Target, a cupin domain-containing protein from Bacteroidota: MSDVIFEPKARNSWHSHPGGQILIATAGKGYYQEKGKPIQVLNPGDVVAIPADVVHWHGANSDSGFTHIAINTKVHLGATQWYAPVTEEEYNHK

Starting nanobody binder, numbered sequentially along its chain: EVQLVESGGGVVQPGGSLRLSCAASGFTFDDYGMSWVRQAPGKGPEWVSSIAGNGLIRLYADSVKGRFTISRDNSKNTLYLQMNSLRPEDTALYYCARDAGPFDFGRFDYSSQGTLVTVSS

Predicted starting complex, target first:
Amino acid sequence: MSDVIFEPKARNSWHSHPGGQILIATAGKGYYQEKGKPIQVLNPGDVVAIPADVVHWHGANSDSGFTHIAINTKVHLGATQWYAPVTEEEYNHK
Amino acid sequence: EVQLVESGGGVVQPGGSLRLSCAASGFTFDDYGMSWVRQAPGKGPEWVSSIAGNGLIRLYADSVKGRFTISRDNSKNTLYLQMNSLRPEDTALYYCARDAGPFDFGRFDYSSQGTLVTVSS
Repeated sequence: MSDVIFEPKARNSWHSHPGGQILIATAGKGYYQEKGKPIQVLNPGDVVAIPADVVHWHGANSDSGFTHIAINTKVHLGATQWYAPVTEEEYNHK
Repeated sequence: EVQLVESGGGVVQPGGSLRLSCAASGFTFDDYGMSWVRQAPGKGPEWVSSIAGNGLIRLYADSVKGRFTISRDNSKNTLYLQMNSLRPEDTALYYCARDAGPFDFGRFDYSSQGTLVTVSS
């Protein structure tokens, strides 16, 4: 288990985990969004339990970086499914 | 063909610094994440650090966090590892690897031969 460090504005692509995932914010300010829902701000100490197969993304806010721990659960159910990149418009639609 | 060629190894005193380079060819460099892996004498491979294709997401093993910095220059197809505050336990063969997926750091499909780093007084 290691910290994932995002530079300002950096984010991954839309994706899902067949076994779900837990994010634990440890530094900076992050964004988390499930497809079809508004962006959620993550501050240090916040925990998100991401349900299985829910399409989402996460990354850093525009002004600072973001660091989190990722815990993939029930990994025997399959690997991460990757979809489209998060567009600038999607990232800025807060 | 995919080629990864590393350099920059050598002998350094404890507390010293080294910068490793890994030159990549045969693929679109910025489409892939990259990693550094090390193998100490008599031990198995140990993942050290990873960086996303665009350079904006980085991961470090706890044993090197705060001392090592991974970076890449996509205009030169080159991956770097700046190693500061080196300790004798950092002595190992260091090699670079291409990650198989865009964000699945630590899943390698190609690796280099390695460059020896020795930290001793």

All structures and binding outcomes here are computed, not measured.

## Variant 1

What happens on swapping the binder's leucine 56 to serine and arginine 58 to glycine?

Result: The variant ranks far worse than the starting design and cannot be placed reliably on the target. Originally, Leu56 rests against target Glu7 and Ala10, and Arg58 forms a salt bridge with Glu7. Shrinking both side chains probably removes too much support.

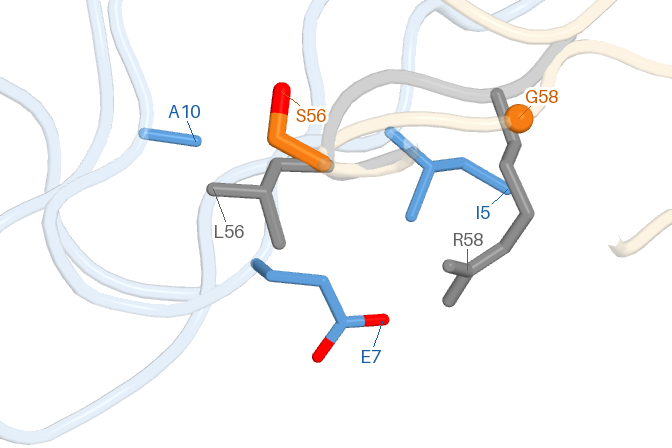
Leucine 56 to serine and arginine 58 to glycine, overlaid on the earlier pose, with old side chains gray, new ones orange, and target Ile5, Glu7 and Ala10 blue. Dashes in these pictures mark polar contacts in a single prediction; some don't hold up in repeat predictions, and the text doesn't count them.

## Variant 2

How does the binder fare with isoleucine 57 to leucine and arginine 58 to leucine?

Result: It is expected to be a much weaker binder, and no convincing complex emerges. Leu58 cannot replace the salt bridge to target Glu7, while Leu57 reshapes a side chain that touches target Phe6 and Arg11. Either may contribute.

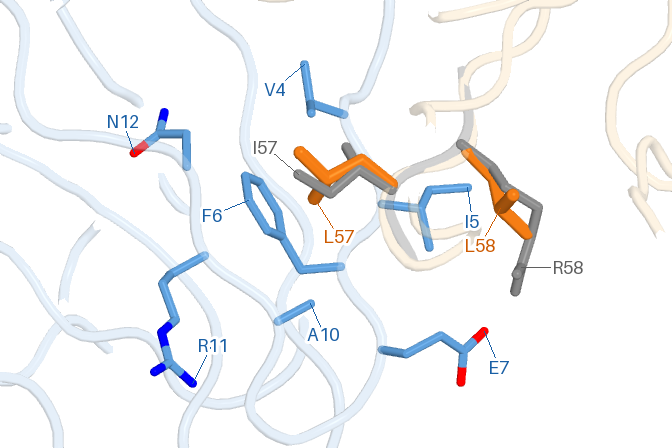
Isoleucine 57 to leucine and arginine 58 to leucine, overlaid on the earlier pose near target Phe6, Glu7 and Arg11.

## Variant 3

What follows from swapping the binder's leucine 56 to histidine and phenylalanine 108 to tyrosine?

Result: This variant ranks better and becomes the running best. His56 keeps the backbone hydrogen bond and packing with target Glu7 but loses target Ala10. Position 108 has no lasting target contact before or after. The contacts do not explain the gain, and neither swap can be credited alone.

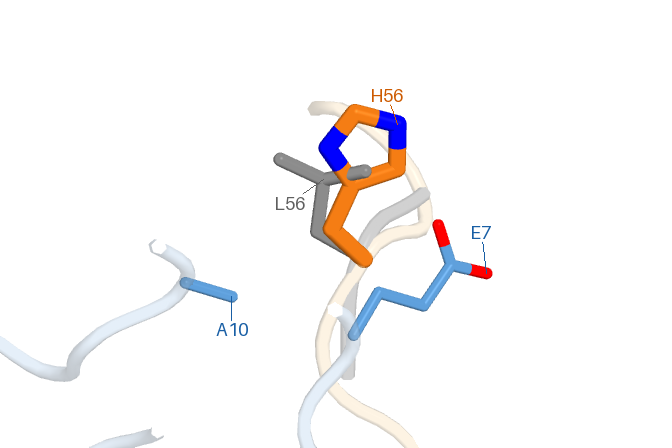
Leucine 56 to histidine beside target Glu7 and Ala10.

## Variant 4

What does swapping the binder's arginine 58 to glutamine do?

Result: It is predicted to impair binding severely. The backbone hydrogen bond to target Ile5 survives, and binder Ile57 gains contact with target Ala10, but the salt bridge to target Glu7 becomes an ordinary hydrogen bond. Glutamine seems to surrender the charge without offering enough in return.

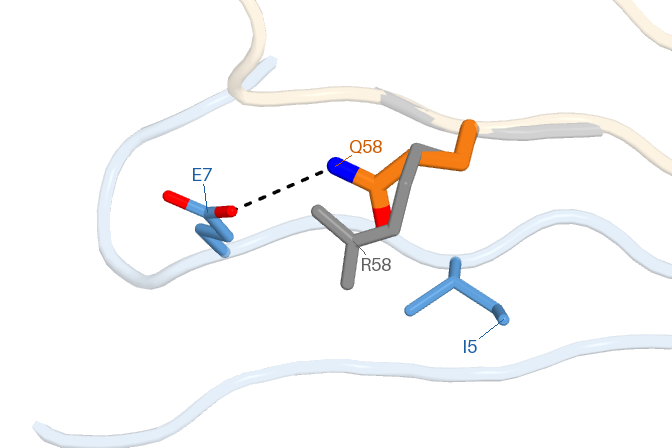
Arginine 58 to glutamine beside target Ile5 and Glu7.

## Variant 5

How does the binder respond to isoleucine 57 to leucine and leucine 59 to isoleucine?

Result: It ranks about the same, and the swaps are not kept. Leu57 holds target Phe6 and Asn12 but loses Arg11, Ile59 still meets target Val4, and binder His56 adds a hydrogen bond to target Glu7. Together, these swaps may be tolerated because they preserve size and hydrophobicity.

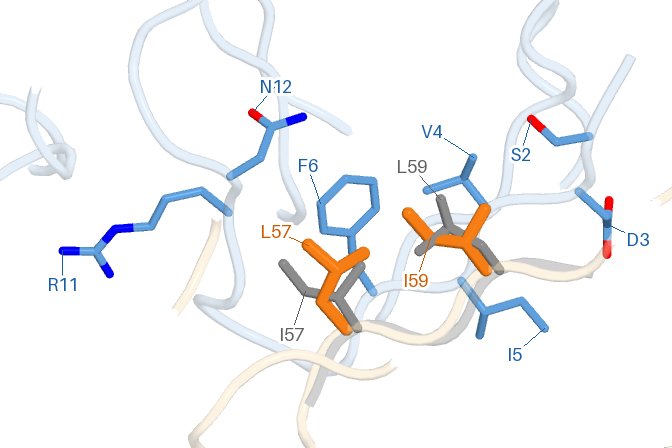
Isoleucine 57 to leucine and leucine 59 to isoleucine near target Val4, Phe6, Arg11 and Asn12.

## Variant 6

What comes of swapping the binder's histidine 56 to phenylalanine and isoleucine 57 to methionine?

Result: The variant underperforms badly in silico. Phe56 retains the contacts with target Glu7, but Met57 loses target Arg11 and binder Asp62 leaves target Met1. Variant 5 also loses Arg11 without a net penalty, so that alone is an unlikely explanation. Flexible methionine may fit against target Phe6 less well.

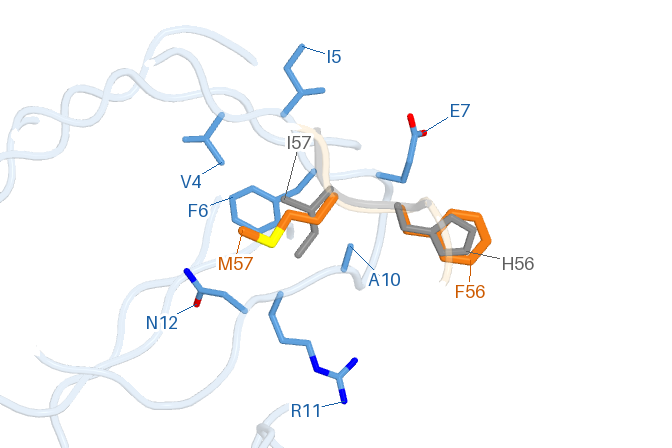
Histidine 56 to phenylalanine and isoleucine 57 to methionine near target Phe6, Glu7 and Arg11.

## Variant 7

What if the binder takes isoleucine 57 to glutamate and arginine 58 to glutamate?

Result: It ranks far worse, with no dependable placement. One negative charge replaces the hydrophobic partner of target Phe6, and another replaces the positive partner of target Glu7. Lost packing and charge repulsion are both plausible causes.

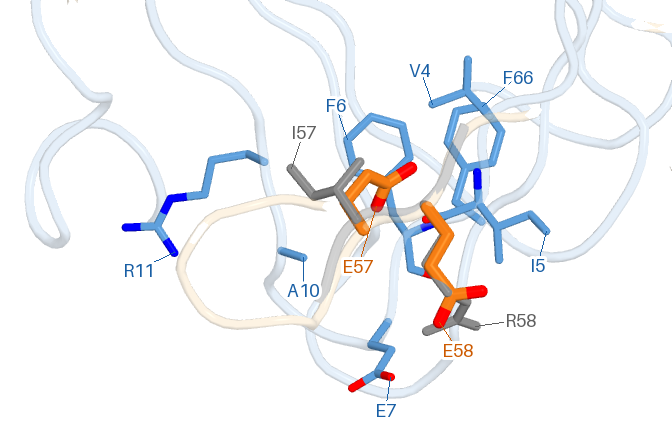
Isoleucine 57 to glutamate and arginine 58 to glutamate, overlaid on the earlier pose near target Phe6, Glu7 and Arg11.

## Variant 8

What is the effect of swapping the binder's arginine 58 to tyrosine?

Result: The swap is predicted to improve binding and joins the running best. Tyr58 gives up the salt bridge but keeps the backbone bond to target Ile5 and lies against both Ile5 and Glu7. Binder His56 gains a hydrogen bond to Glu7, and binder Phe103 reaches target Ser13.

Meanwhile, binder Tyr60 and Lys65 lose contacts with target Asp3, as does binder Asp62 with target Met1. The ring's broad packing surface, which glutamine lacks, may outweigh these losses.

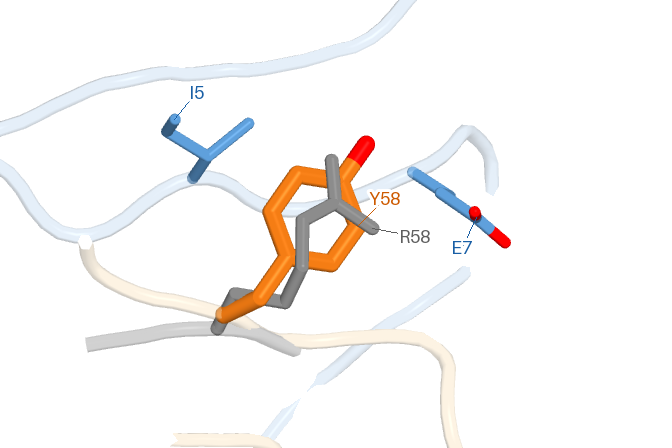
Arginine 58 to tyrosine beside target Ile5 and Glu7.

## Variant 9

How does swapping the binder's tyrosine 58 to tryptophan compare?

Result: It ranks worse. Trp58 makes the same kinds of contact with target Ile5 and Glu7, but binder Tyr60 trades its packing against Ile5 for a hydrogen bond to target Ser2. The larger ring may disturb its neighbour's fit.

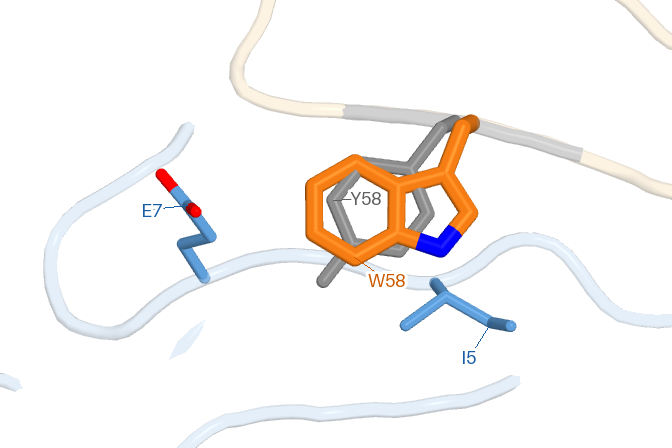
Tyrosine 58 to tryptophan beside target Ile5 and Glu7.

## Variant 10

What happens on swapping the binder's leucine 59 to phenylalanine?

Result: A weaker binder is expected. Phe59 still touches target Val4, and binder Tyr58 gains a hydrogen bond to target Glu7, but binder Asp104 loses its packing with target Trp82. Extra bulk here may shift the binder enough to loosen another patch.

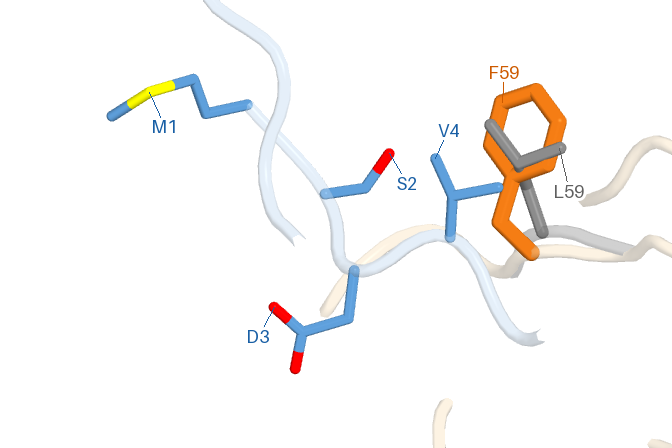
Leucine 59 to phenylalanine near target Ser2, Asp3 and Val4.

## Variant 11

How does the binder fare with isoleucine 57 to threonine and tyrosine 58 to valine?

Result: It greatly underperforms in silico, and its position becomes uncertain. Threonine offers target Phe6 and Arg11 less hydrophobic surface, and valine lacks the ring that covers target Ile5 and Glu7. Together they probably leave too little packing.

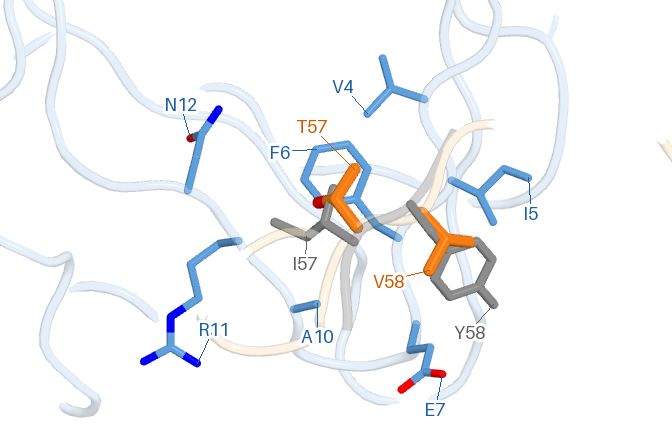
Isoleucine 57 to threonine and tyrosine 58 to valine, overlaid on the earlier pose near target Ile5, Phe6 and Glu7.

## Variant 12

What follows from swapping the binder's histidine 56 to lysine and isoleucine 57 to tryptophan?

Result: The variant ranks far worse and yields no trustworthy complex. Lysine could in principle pair with target Glu7, the partner of His56. Tryptophan, however, may be too large for isoleucine's place against target Phe6 and Arg11. Their effects cannot be separated.

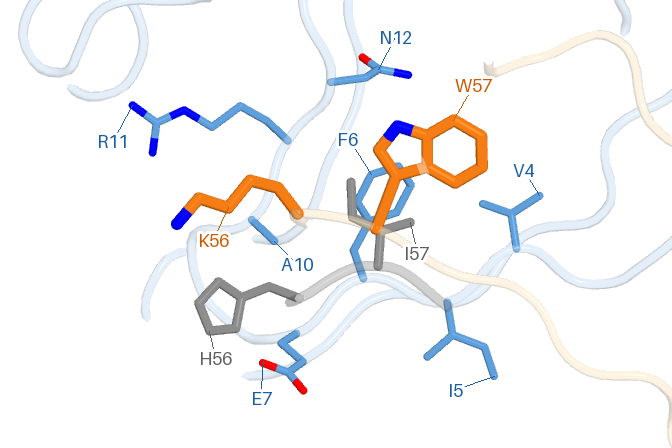
Histidine 56 to lysine and isoleucine 57 to tryptophan near target Phe6, Glu7 and Arg11.

## Variant 13

What if the binder takes histidine 56 to leucine and proline 102 to glutamate?

Result: It outperforms the running best in silico, and both swaps carry forward. Leu56 keeps the backbone bond to target Glu7 and regains target Ala10. Histidine's extra hydrogen bond to Glu7 disappears, while binder Tyr58 forms one. Neither residue at 102 contacts the target consistently, but an indirect effect is possible, so the gain belongs to the pair.

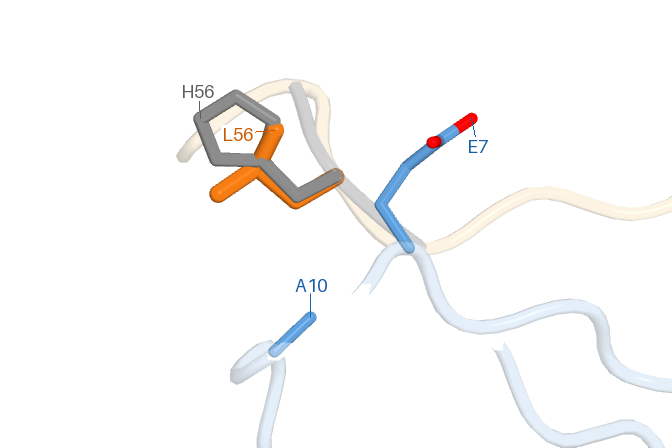
Histidine 56 to leucine beside target Glu7 and Ala10.

## Variant 14

What comes of swapping the binder's leucine 56 to phenylalanine and isoleucine 57 to leucine?

Result: The pair is predicted to impair binding sharply. Reshaping adjacent side chains may disrupt their fit across target Phe6, Glu7, Ala10 and Arg11, though the modelled complex is too uncertain to show how.

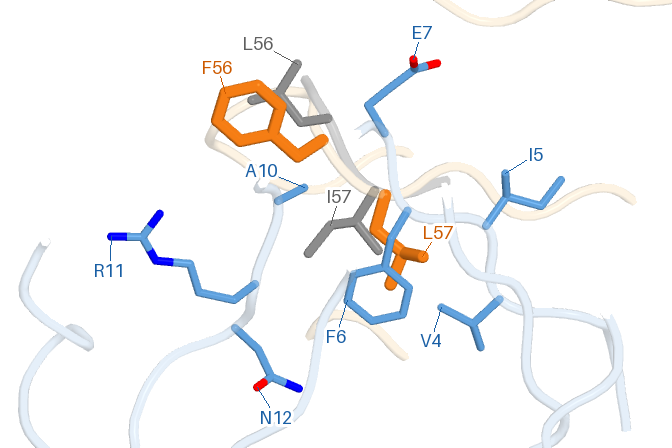
Leucine 56 to phenylalanine and isoleucine 57 to leucine, overlaid on the earlier pose near target Phe6, Glu7 and Ala10.

## Variant 15

How does the binder respond to leucine 56 to asparagine and isoleucine 57 to threonine?

Result: It is expected to be a far weaker binder and has no reliable placement. Both side chains become polar, probably weakening the hydrophobic packing that the old pair makes with target Ala10 and Phe6.

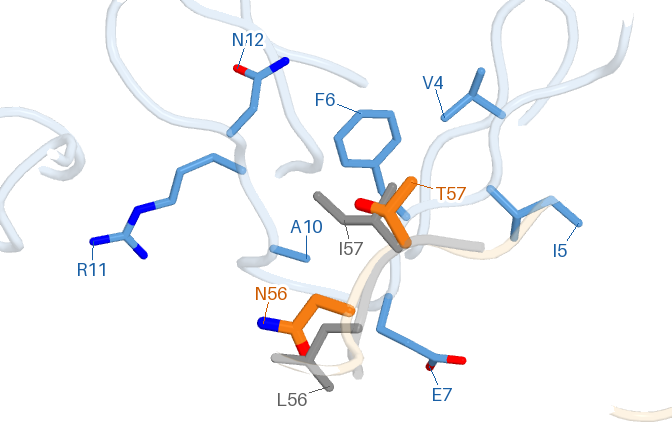
Leucine 56 to asparagine and isoleucine 57 to threonine, overlaid on the earlier pose near target Phe6, Glu7 and Ala10.

## Variant 16

What does swapping the binder's tyrosine 58 to arginine do in this setting?

Result: The variant ranks worse. The salt bridge to target Glu7 returns, and binder Lys65 gains packing with target Asp3. However, the ring's contacts with target Ile5 and Glu7 vanish, and binder Phe103 loses target Ser13. Tyrosine's packing again appears more valuable than arginine's charge.

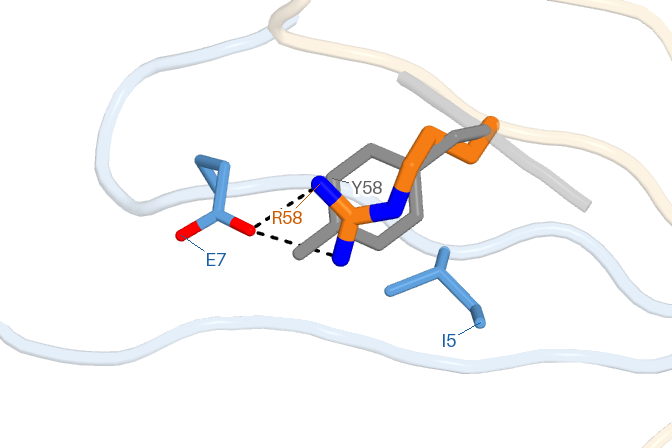
Tyrosine 58 to arginine beside target Ile5 and Glu7.

## Variant 17

What is the effect of swapping the binder's leucine 56 to isoleucine?

Result: This variant underperforms in silico. Contacts with target Glu7 and Ala10 are unchanged and do not explain the drop. Isoleucine branches closer to the backbone, which might strain the local conformation.

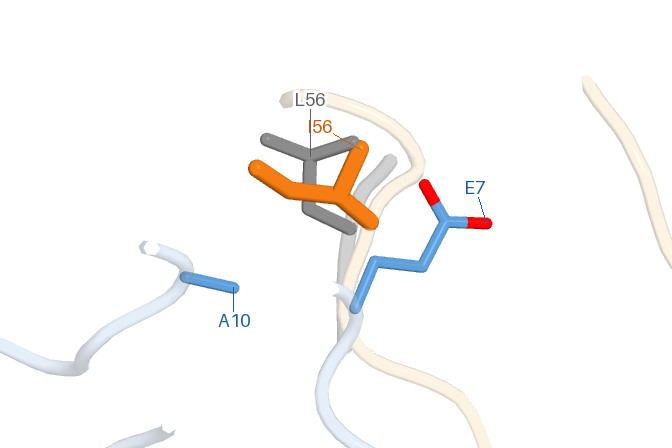
Leucine 56 to isoleucine beside target Glu7 and Ala10.

## Variant 18

How does swapping the binder's leucine 56 to phenylalanine compare?

Result: It ranks about level, so leucine stays. Phe56 keeps the backbone bond and packing with target Glu7 while losing target Ala10. This tolerance suggests that the drops in variants 6 and 14 involve position 57, alone or combined with Phe56.

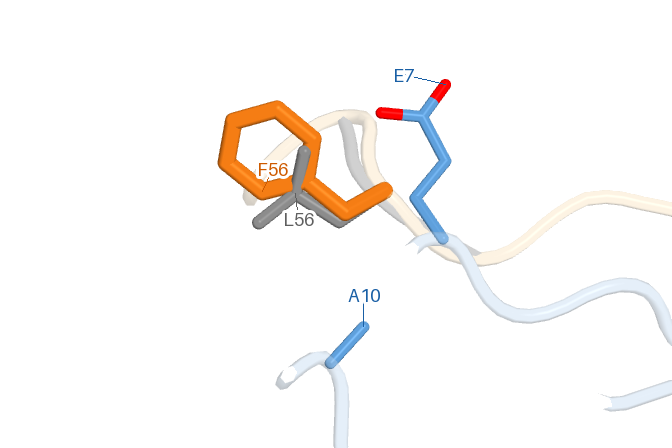
Leucine 56 to phenylalanine beside target Glu7 and Ala10.

## Variant 19

What if the binder takes isoleucine 57 to leucine and leucine 59 to phenylalanine?

Result: It ranks far worse, without a credible bound arrangement. Phe59, beside target Val4, is already unfavorable alone. Altering the contact with target Phe6 and Arg11 as well may compound the poor fit.

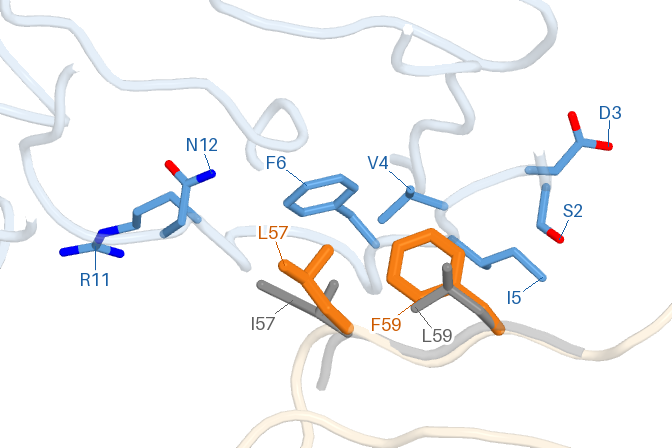
Isoleucine 57 to leucine and leucine 59 to phenylalanine, overlaid on the earlier pose near target Val4, Phe6 and Arg11.

## What the target wants

The overall best is variant 13: EVQLVESGGGVVQPGGSLRLSCAASGFTFDDYGMSWVRQAPGKGPEWVSSIAGNGLIYLYADSVKGRFTISRDNSKNTLYLQMNSLRPEDTALYYCARDAGEFDFGRYDYSSQGTLVTVSS

It carries arginine 58 to tyrosine, proline 102 to glutamate and phenylalanine 108 to tyrosine. It ranks far better than the start, and its interface is predicted with moderate confidence.

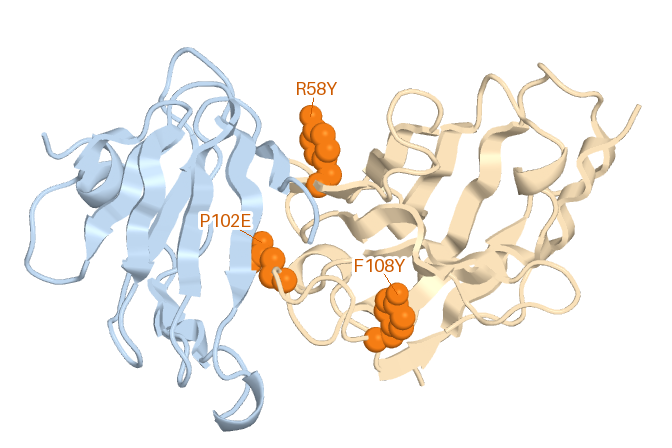
The final complex, with the target pale blue, the binder pale orange and side chains that differ from the start as orange spheres.

The predictions favor a binder whose residues 56 to 60 run along the target's Val4 to Phe6 strand and the following loop, with backbone hydrogen bonds to target Ile5 and Glu7. At binder position 58 they prefer tyrosine, which packs against both and hydrogen bonds to Glu7, over arginine or tryptophan.

Around it, they favor hydrophobic side chains of particular shapes: leucine or phenylalanine at 56, isoleucine at 57 against target Phe6 and Arg11, and leucine at 59 against target Val4. Leu57 holds level only when paired with Ile59.

Other modelled contacts go untested: binder Trp47, Tyr60 and Lys65 meet target Ser2, Ile5 and Asp3 respectively, and binder Phe103 and Asp104 engage target Trp82. The separate value of binder Glu102 and Tyr108 is unknown.

The predictions disfavor isoleucine at 56, glutamine at 58, phenylalanine at 59, and swapping Ile57 together with either immediate neighbour, which ranks far worse in every combination tried.